User: The target is a blue (type 1) copper domain-containing protein from Gemmatimonadota.

Target sequence: MGRLLALLATIVLFAGCGGHDVSGPMAPESAAVSMPGFSFTPFTTTIVVGETVTYDFPAESHNVIFAKVTGAPADIQETTNQKVTRSFLTAGTFPYDCTIHPGMSAVVVVR

Starting minibinder: PPYPPELEPVLRFYAARLKKAKGKATAELVIERAADMLNVVRPPDEPEPYTREYAERALAELMQ

Predicted starting complex, target first:
Amino acid sequence: MGRLLALLATIVLFAGCGGHDVSGPMAPESAAVSMPGFSFTPFTTTIVVGETVTYDFPAESHNVIFAKVTGAPADIQETTNQKVTRSFLTAGTFPYDCTIHPGMSAVVVVR
Amino acid sequence: PPYPPELEPVLRFYAARLKKAKGKATAELVIERAADMLNVVRPPDEPEPYTREYAERALAELMQ
């Protein structure tokens, strides 16, 4: 009984207190990728494990489909006019593309 | 194999895209991105950057 209550109180304080020293679910954005024309810019995004990439989707519809490499984050299905963030929890090299536009590809390098 | 085995996942990724490319301009762009990606994964003991021509040959060989 006491252990469950203490865990719940701790979780609520981290979620509800406005984040004095919160790192997990509120990890700061470390990189951004834009999509001018039919491209991902920059081609290479370099981050460290635990950091995030924010994909800034324009009015032109794109997706972000990762190569099947262990540790790749979830694909982003077709999206417009929205920012979508992905966390990279595994060191490695993670190629991706837009399958709507062949040749629209890039990479996240996680160190 | 005619290329380091580390390149195979990249080559397979771009081979699939090259098969879907419609027209010469799109195919050439896919090959250029393949070369860019090969250079991201280039091993430290490989002294020369991979060329577009190298990527094209390697993709053609994989796709046989």

Reply: None of these binders has been made or tested, so structures and outcomes alike are predictions.

User: Is the variant with E to Q at position 6, F to H at 13, A to E at 25 and T to K at 26 a stronger binder than the start?

Reply: Yes, it is predicted to be far stronger and becomes the incumbent. Binder F13 lies against target A67, P95, Y96 and D97, whereas H13 meets I65 and A67 and hydrogen-bonds to D97, which phenylalanine cannot do. Binder Y14 switches its hydrogen bond from target S105 to D97. Binder position 26 stays on target P102, while 6 and 25 make no lasting contact. The bonds to D97 may explain the gain, but no change is isolated.

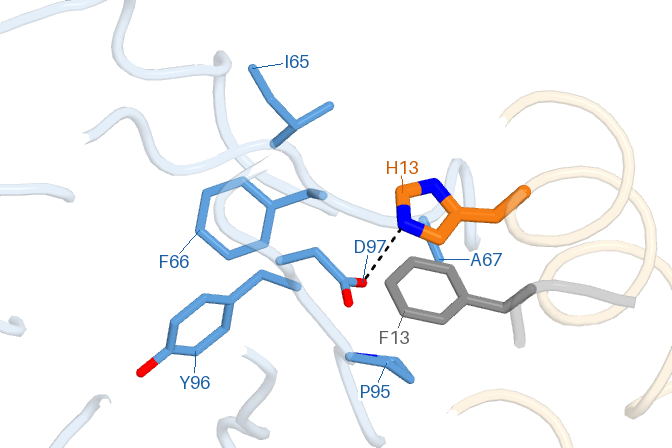
F to H at position 13 near target I65, A67 and D97, with the old side chain gray, the new one orange and target residues blue. Only one of the repeated predictions is pictured each time, with dashes for its possible hydrogen bonds; a bond that most other predictions lack is treated as absent in the text.

User: Is V to I at position 40 likely to make the binder stickier?

Reply: No, it is predicted to be far less sticky. Binder V40 rests against target F43 and V107, and with isoleucine no reliable complex emerges. This hydrophobic spot may lack room for a larger side chain.

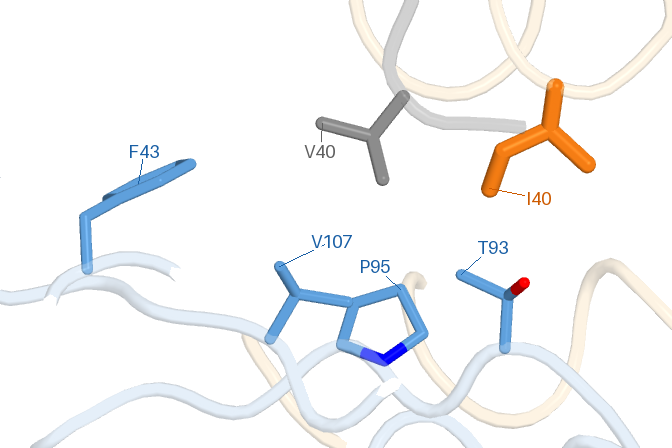
V to I at position 40, overlaid on the earlier pose near target F43 and V107.

User: Is R to K at position 17, with K to R at 26, L to F at 29 and R to I at 33, a gain, a loss or neutral?

Reply: A large predicted loss. In the incumbent, binder R17 forms a salt bridge with target D97, while binder K26, L29 and R33 cover the target's P102–G103 loop. The variant has no convincing placement, and the blame cannot be divided.

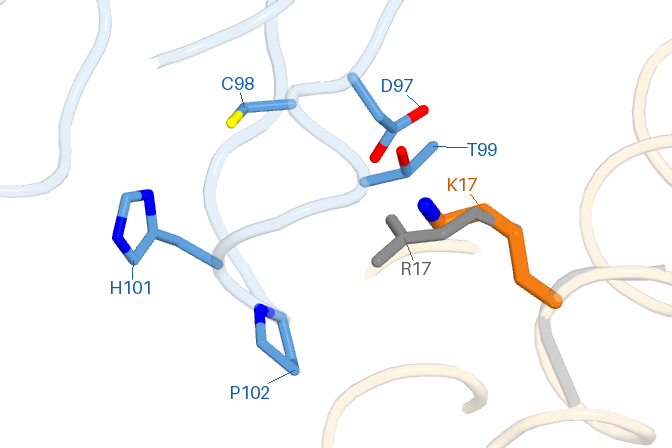
R to K at position 17, overlaid on the earlier pose near target D97 and T99.

User: With E to A at position 25 and L to K at 29, does the variant bind more tightly than the incumbent?

Reply: No, less tightly, as modelled. Binder position 25 still has no stable contact, and K29 touches target P102 and G103 just as leucine does. The contacts leave the loss unexplained, though a charge may suit this nonpolar patch poorly.

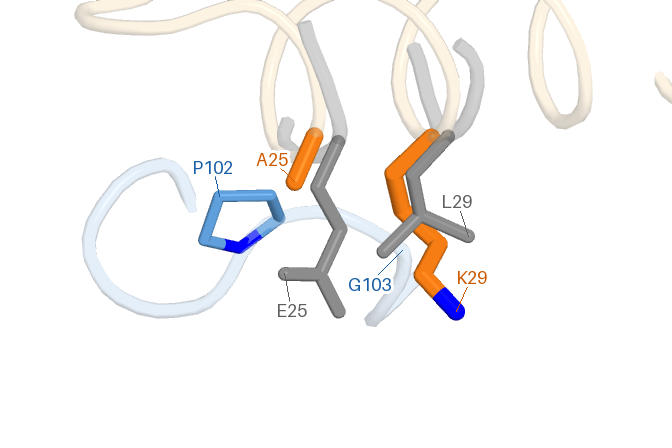
L to K at position 29 and E to A at 25, with target P102 and G103.

User: Does binding get worse or better with K to R at position 26 and R to T at 33?

Reply: Much worse, the prediction says. Binder K26 and R33 lean on target P102 and G103 respectively, and the variant finds no dependable fit. Threonine may be too short to reach the loop, although either change could be responsible.

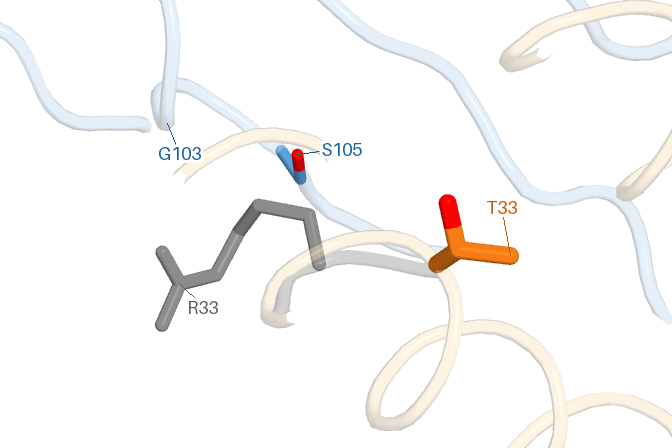
R to T at position 33, overlaid on the earlier pose near target G103 and S105.

User: Could Y to R at position 14, R to M at 17, K to R at 26 and L to M at 29 give a tighter hold?

Reply: No, a far looser hold is expected. Binder R14 replaces tyrosine's hydrogen bond and packing with a salt bridge to target D97, while binder M17 loses arginine's bridge to it. Binder positions 26 and 29 keep their partners, but P9 and H13 lose target V69 and I65 respectively. Relocating the positive charge apparently does not compensate.

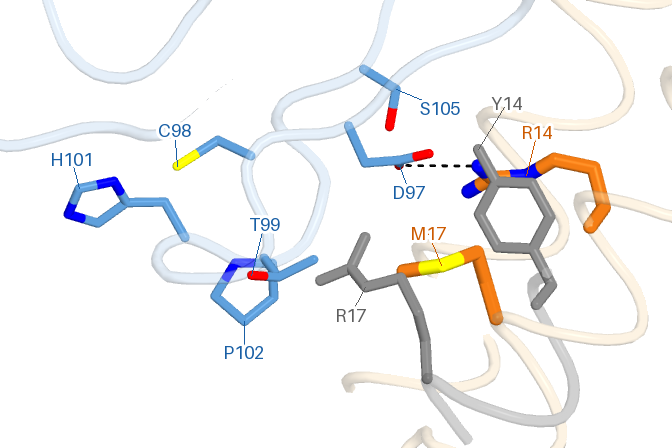
R to M at position 17 and Y to R at 14, near target D97, T99 and S105.

User: Is the variant with L to V at position 38 and E to Q at 46 a stronger binder?

Reply: Yes, it is computed to be stronger, and both changes carry forward. Neither position holds a contact with the target before or after, and binder L29 loses target G103, so the contacts do not explain the gain.

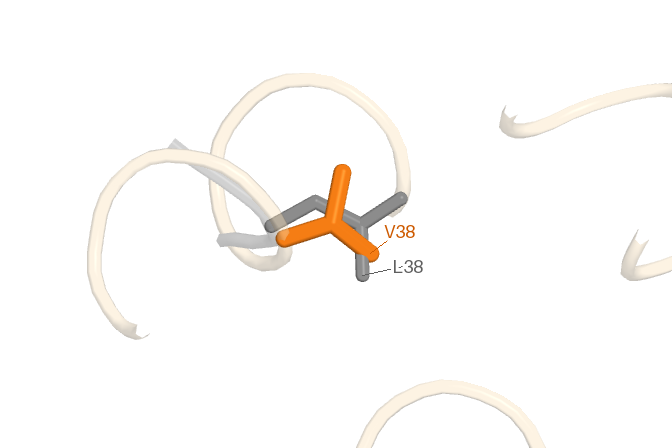
L to V at position 38, with no target residue near enough to draw.

User: Is H to Q at position 13 likely to make the binder stickier?

Reply: No, far less sticky by prediction. Binder H13 sits against target I65 and A67 while bonding to D97, and glutamine yields no trustworthy complex. Glutamine can also hydrogen-bond, which suggests that the ring's shape matters too.

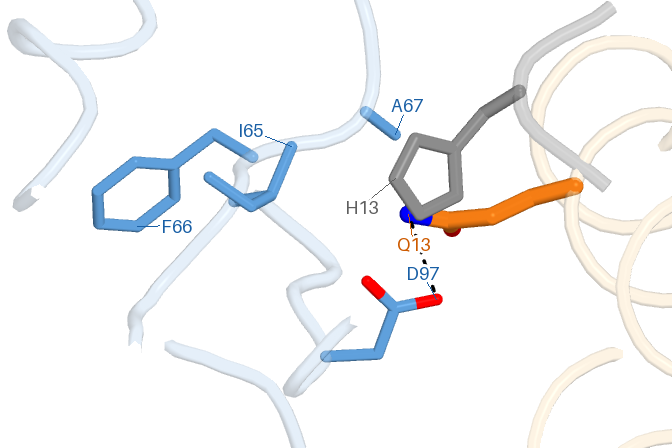
H to Q at position 13, near target I65, A67 and D97.

User: How would you label H to N at position 13 with V to E at 40: gain, loss or neutral?

Reply: A large computed loss, with no settled binding arrangement. Asparagine lacks the ring that meets target I65 and A67, and glutamate would bring a charge beside hydrophobic target V107. Either could hurt.

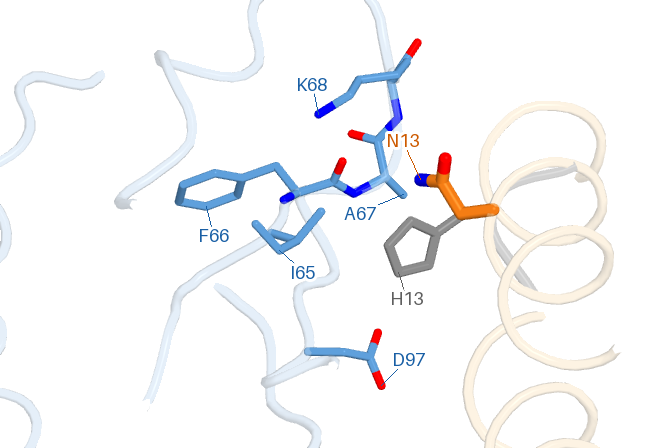
H to N at position 13, overlaid on the earlier pose near target I65, A67 and D97.

User: Does the variant with L to S at position 29 and V to Y at 30 bind more tightly?

Reply: No, it is predicted to bind far less tightly, and its placement is uncertain. Serine may forfeit binder L29's contact with target P102, while tyrosine may crowd a spot where binder V30 has no regular target partner.

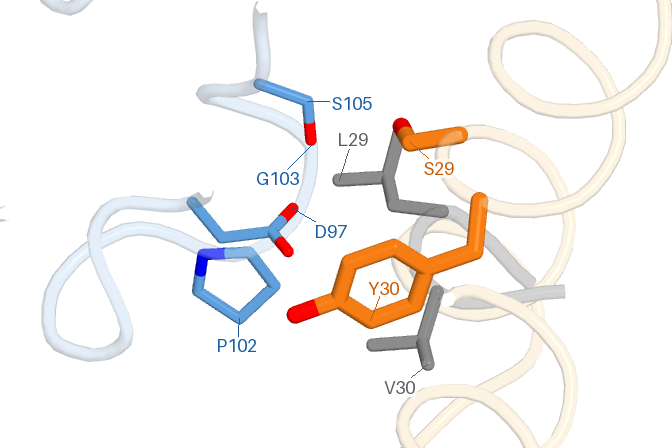
V to Y at position 30 and L to S at 29, near target P102 and G103.

User: Is binding worse or better with P to W at position 9?

Reply: Much worse, as modelled. Binder P9, in the first helix, nestles against target V69, and the variant has no reliable fit. Tryptophan is plausibly too bulky there.

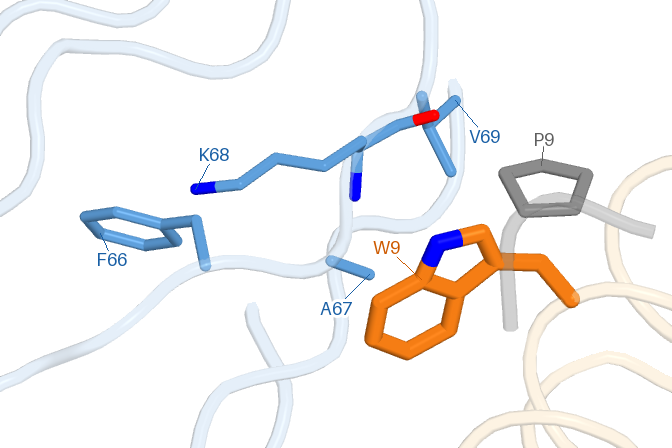
P to W at position 9, near target A67, K68 and V69.

User: Could P to N at position 9 and L to Y at 29 tighten the hold?

Reply: No, the predicted hold is far looser. Binder P9 and L29 make nonpolar contacts with target V69 and P102 respectively. More polar replacements may suit these poorly, but no credible complex emerges to show which matters.

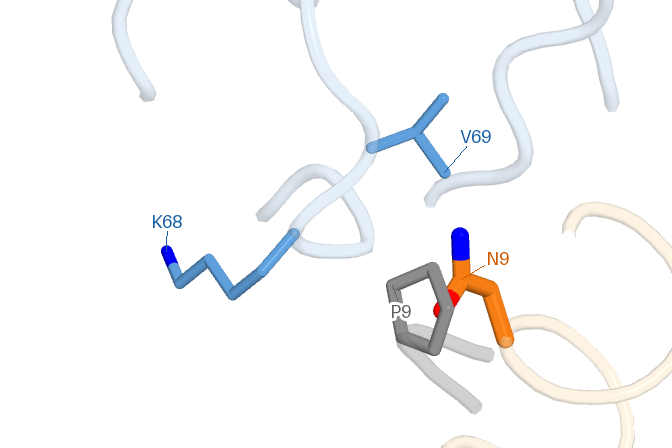
P to N at position 9, near target K68 and V69.

User: Does V to A at position 41 make a stronger binder than the incumbent?

Reply: No, a far weaker one is predicted. Binder V41, in the second helix, presses against target T93 and P95, whereas alanine only grazes T93. Binder R33 gains a hydrogen bond to the backbone of target G103, and binder M37 reaches target V107, but the lost packing seems to outweigh both.

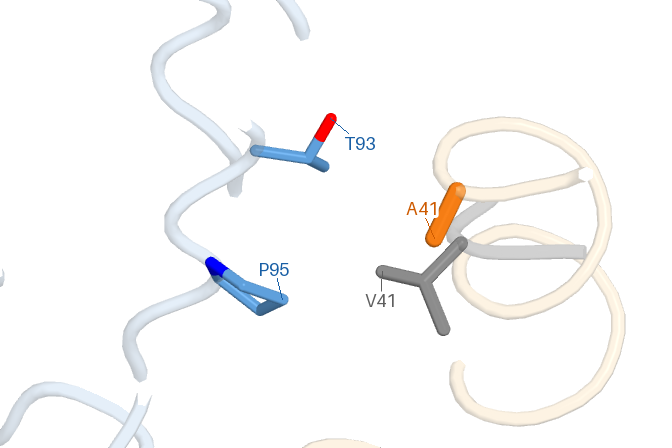
V to A at position 41, near target T93 and P95.

User: Are V to A at position 30 and V to P at 40 likely to make the binder stickier?

Reply: No, it is expected to be far less sticky, with no clear docking position. Of these binder residues, only V40 consistently touches the target, at V107. Proline may distort the second helix there, though its effect is not isolated.

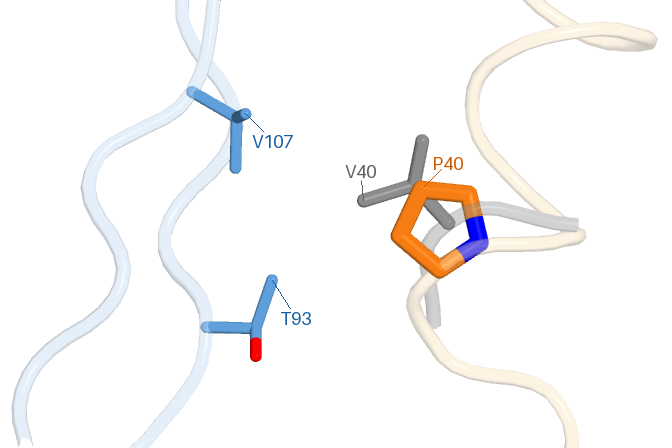
V to P at position 40, overlaid on the earlier pose near target T93 and V107.

User: Is R to D at position 17 a gain, a loss or neutral?

Reply: A large predicted loss. In the incumbent, binder R17 lies against target T99, and the variant cannot be placed with confidence. Aspartate is shorter and may be repelled by nearby target D97.

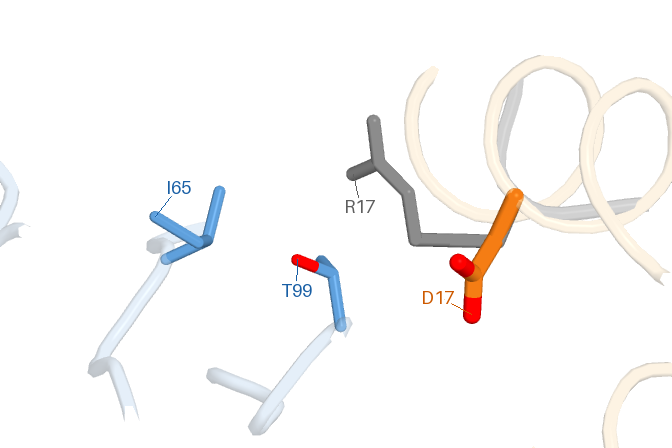
R to D at position 17, overlaid on the earlier pose near target I65 and T99.

User: Does the variant with K to A at position 26 bind more tightly?

Reply: Yes, more tightly by prediction, and it becomes the incumbent. Binder A26 touches target P102 just as lysine does, so the contacts show no cause. Perhaps a methyl group suffices there, without the cost of confining a long, charged chain.

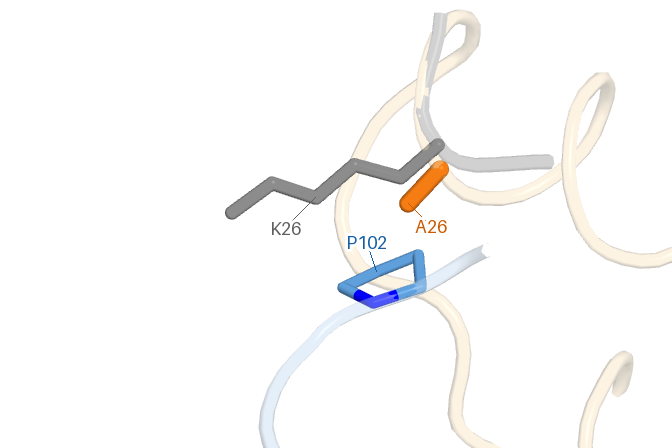
K to A at position 26, beside target P102.

User: Does binding get worse or better with P to I at position 9, Y to E at 14, A to E at 26 and R to K at 33?

Reply: Much worse, as computed. Binder I9 keeps target V69 and adds P95, and binder E26 stays on target P102. However, binder E14 gives up tyrosine's bond to target D97 and merely brushes S105, while binder K33 lacks arginine's bond to the backbone of target G103. Those missing bonds, and the added negative charge, may all contribute.

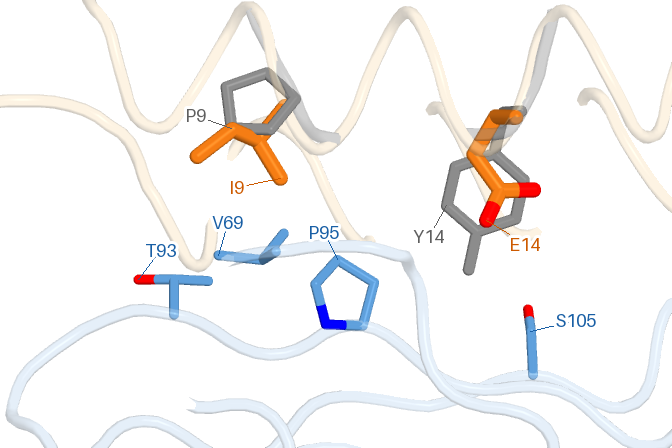
P to I at position 9 and Y to E at 14 near target V69, P95 and S105, with the old binder overlaid on the new pose.

User: Which design is best overall?

Reply: The incumbent, which is predicted to bind far better than the start. It carries Q6, H13, E25, A26, V38 and Q46.

Final sequence: PPYPPQLEPVLRHYAARLKKAKGKEAAELVIERAADMVNVVRPPDQPEPYTREYAERALAELMQ

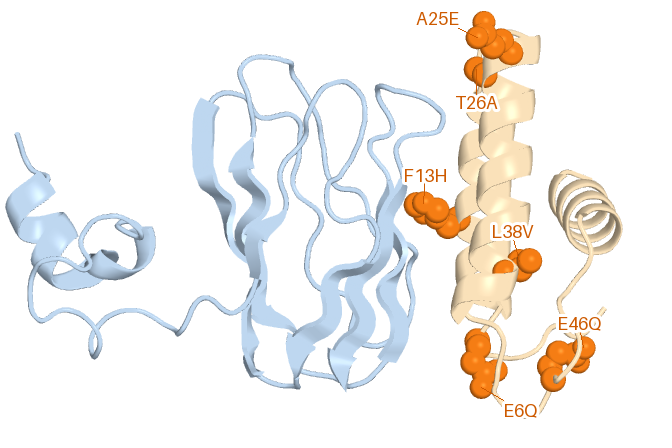
The final complex, with the target pale blue, the binder pale orange and side chains that differ from the start as orange spheres.

User: What does this target want from a binder?

Reply: The predictions favor a first helix that surrounds target D97 with polar partners: hydrogen-bonding rings at binder H13 and Y14, and a long, positive R17. A compact binder P9 suits target V69.

On the second helix, they favor nonpolar A26 and L29 against target P102, and binder R33 reaching the backbone of target G103. Binder M37 lies against target F43, P95, S105 and A106. Valine fits at binder 40, against target V107, and at binder 41, against target T93 and P95.

The clearest things to avoid in the binder, each predicted to hurt on its own, are tryptophan at 9, glutamine at 13, aspartate at 17, the larger isoleucine at 40 and the smaller alanine at 41. The preferences at 14, 29 and 33 are less certain, because those positions change only alongside others.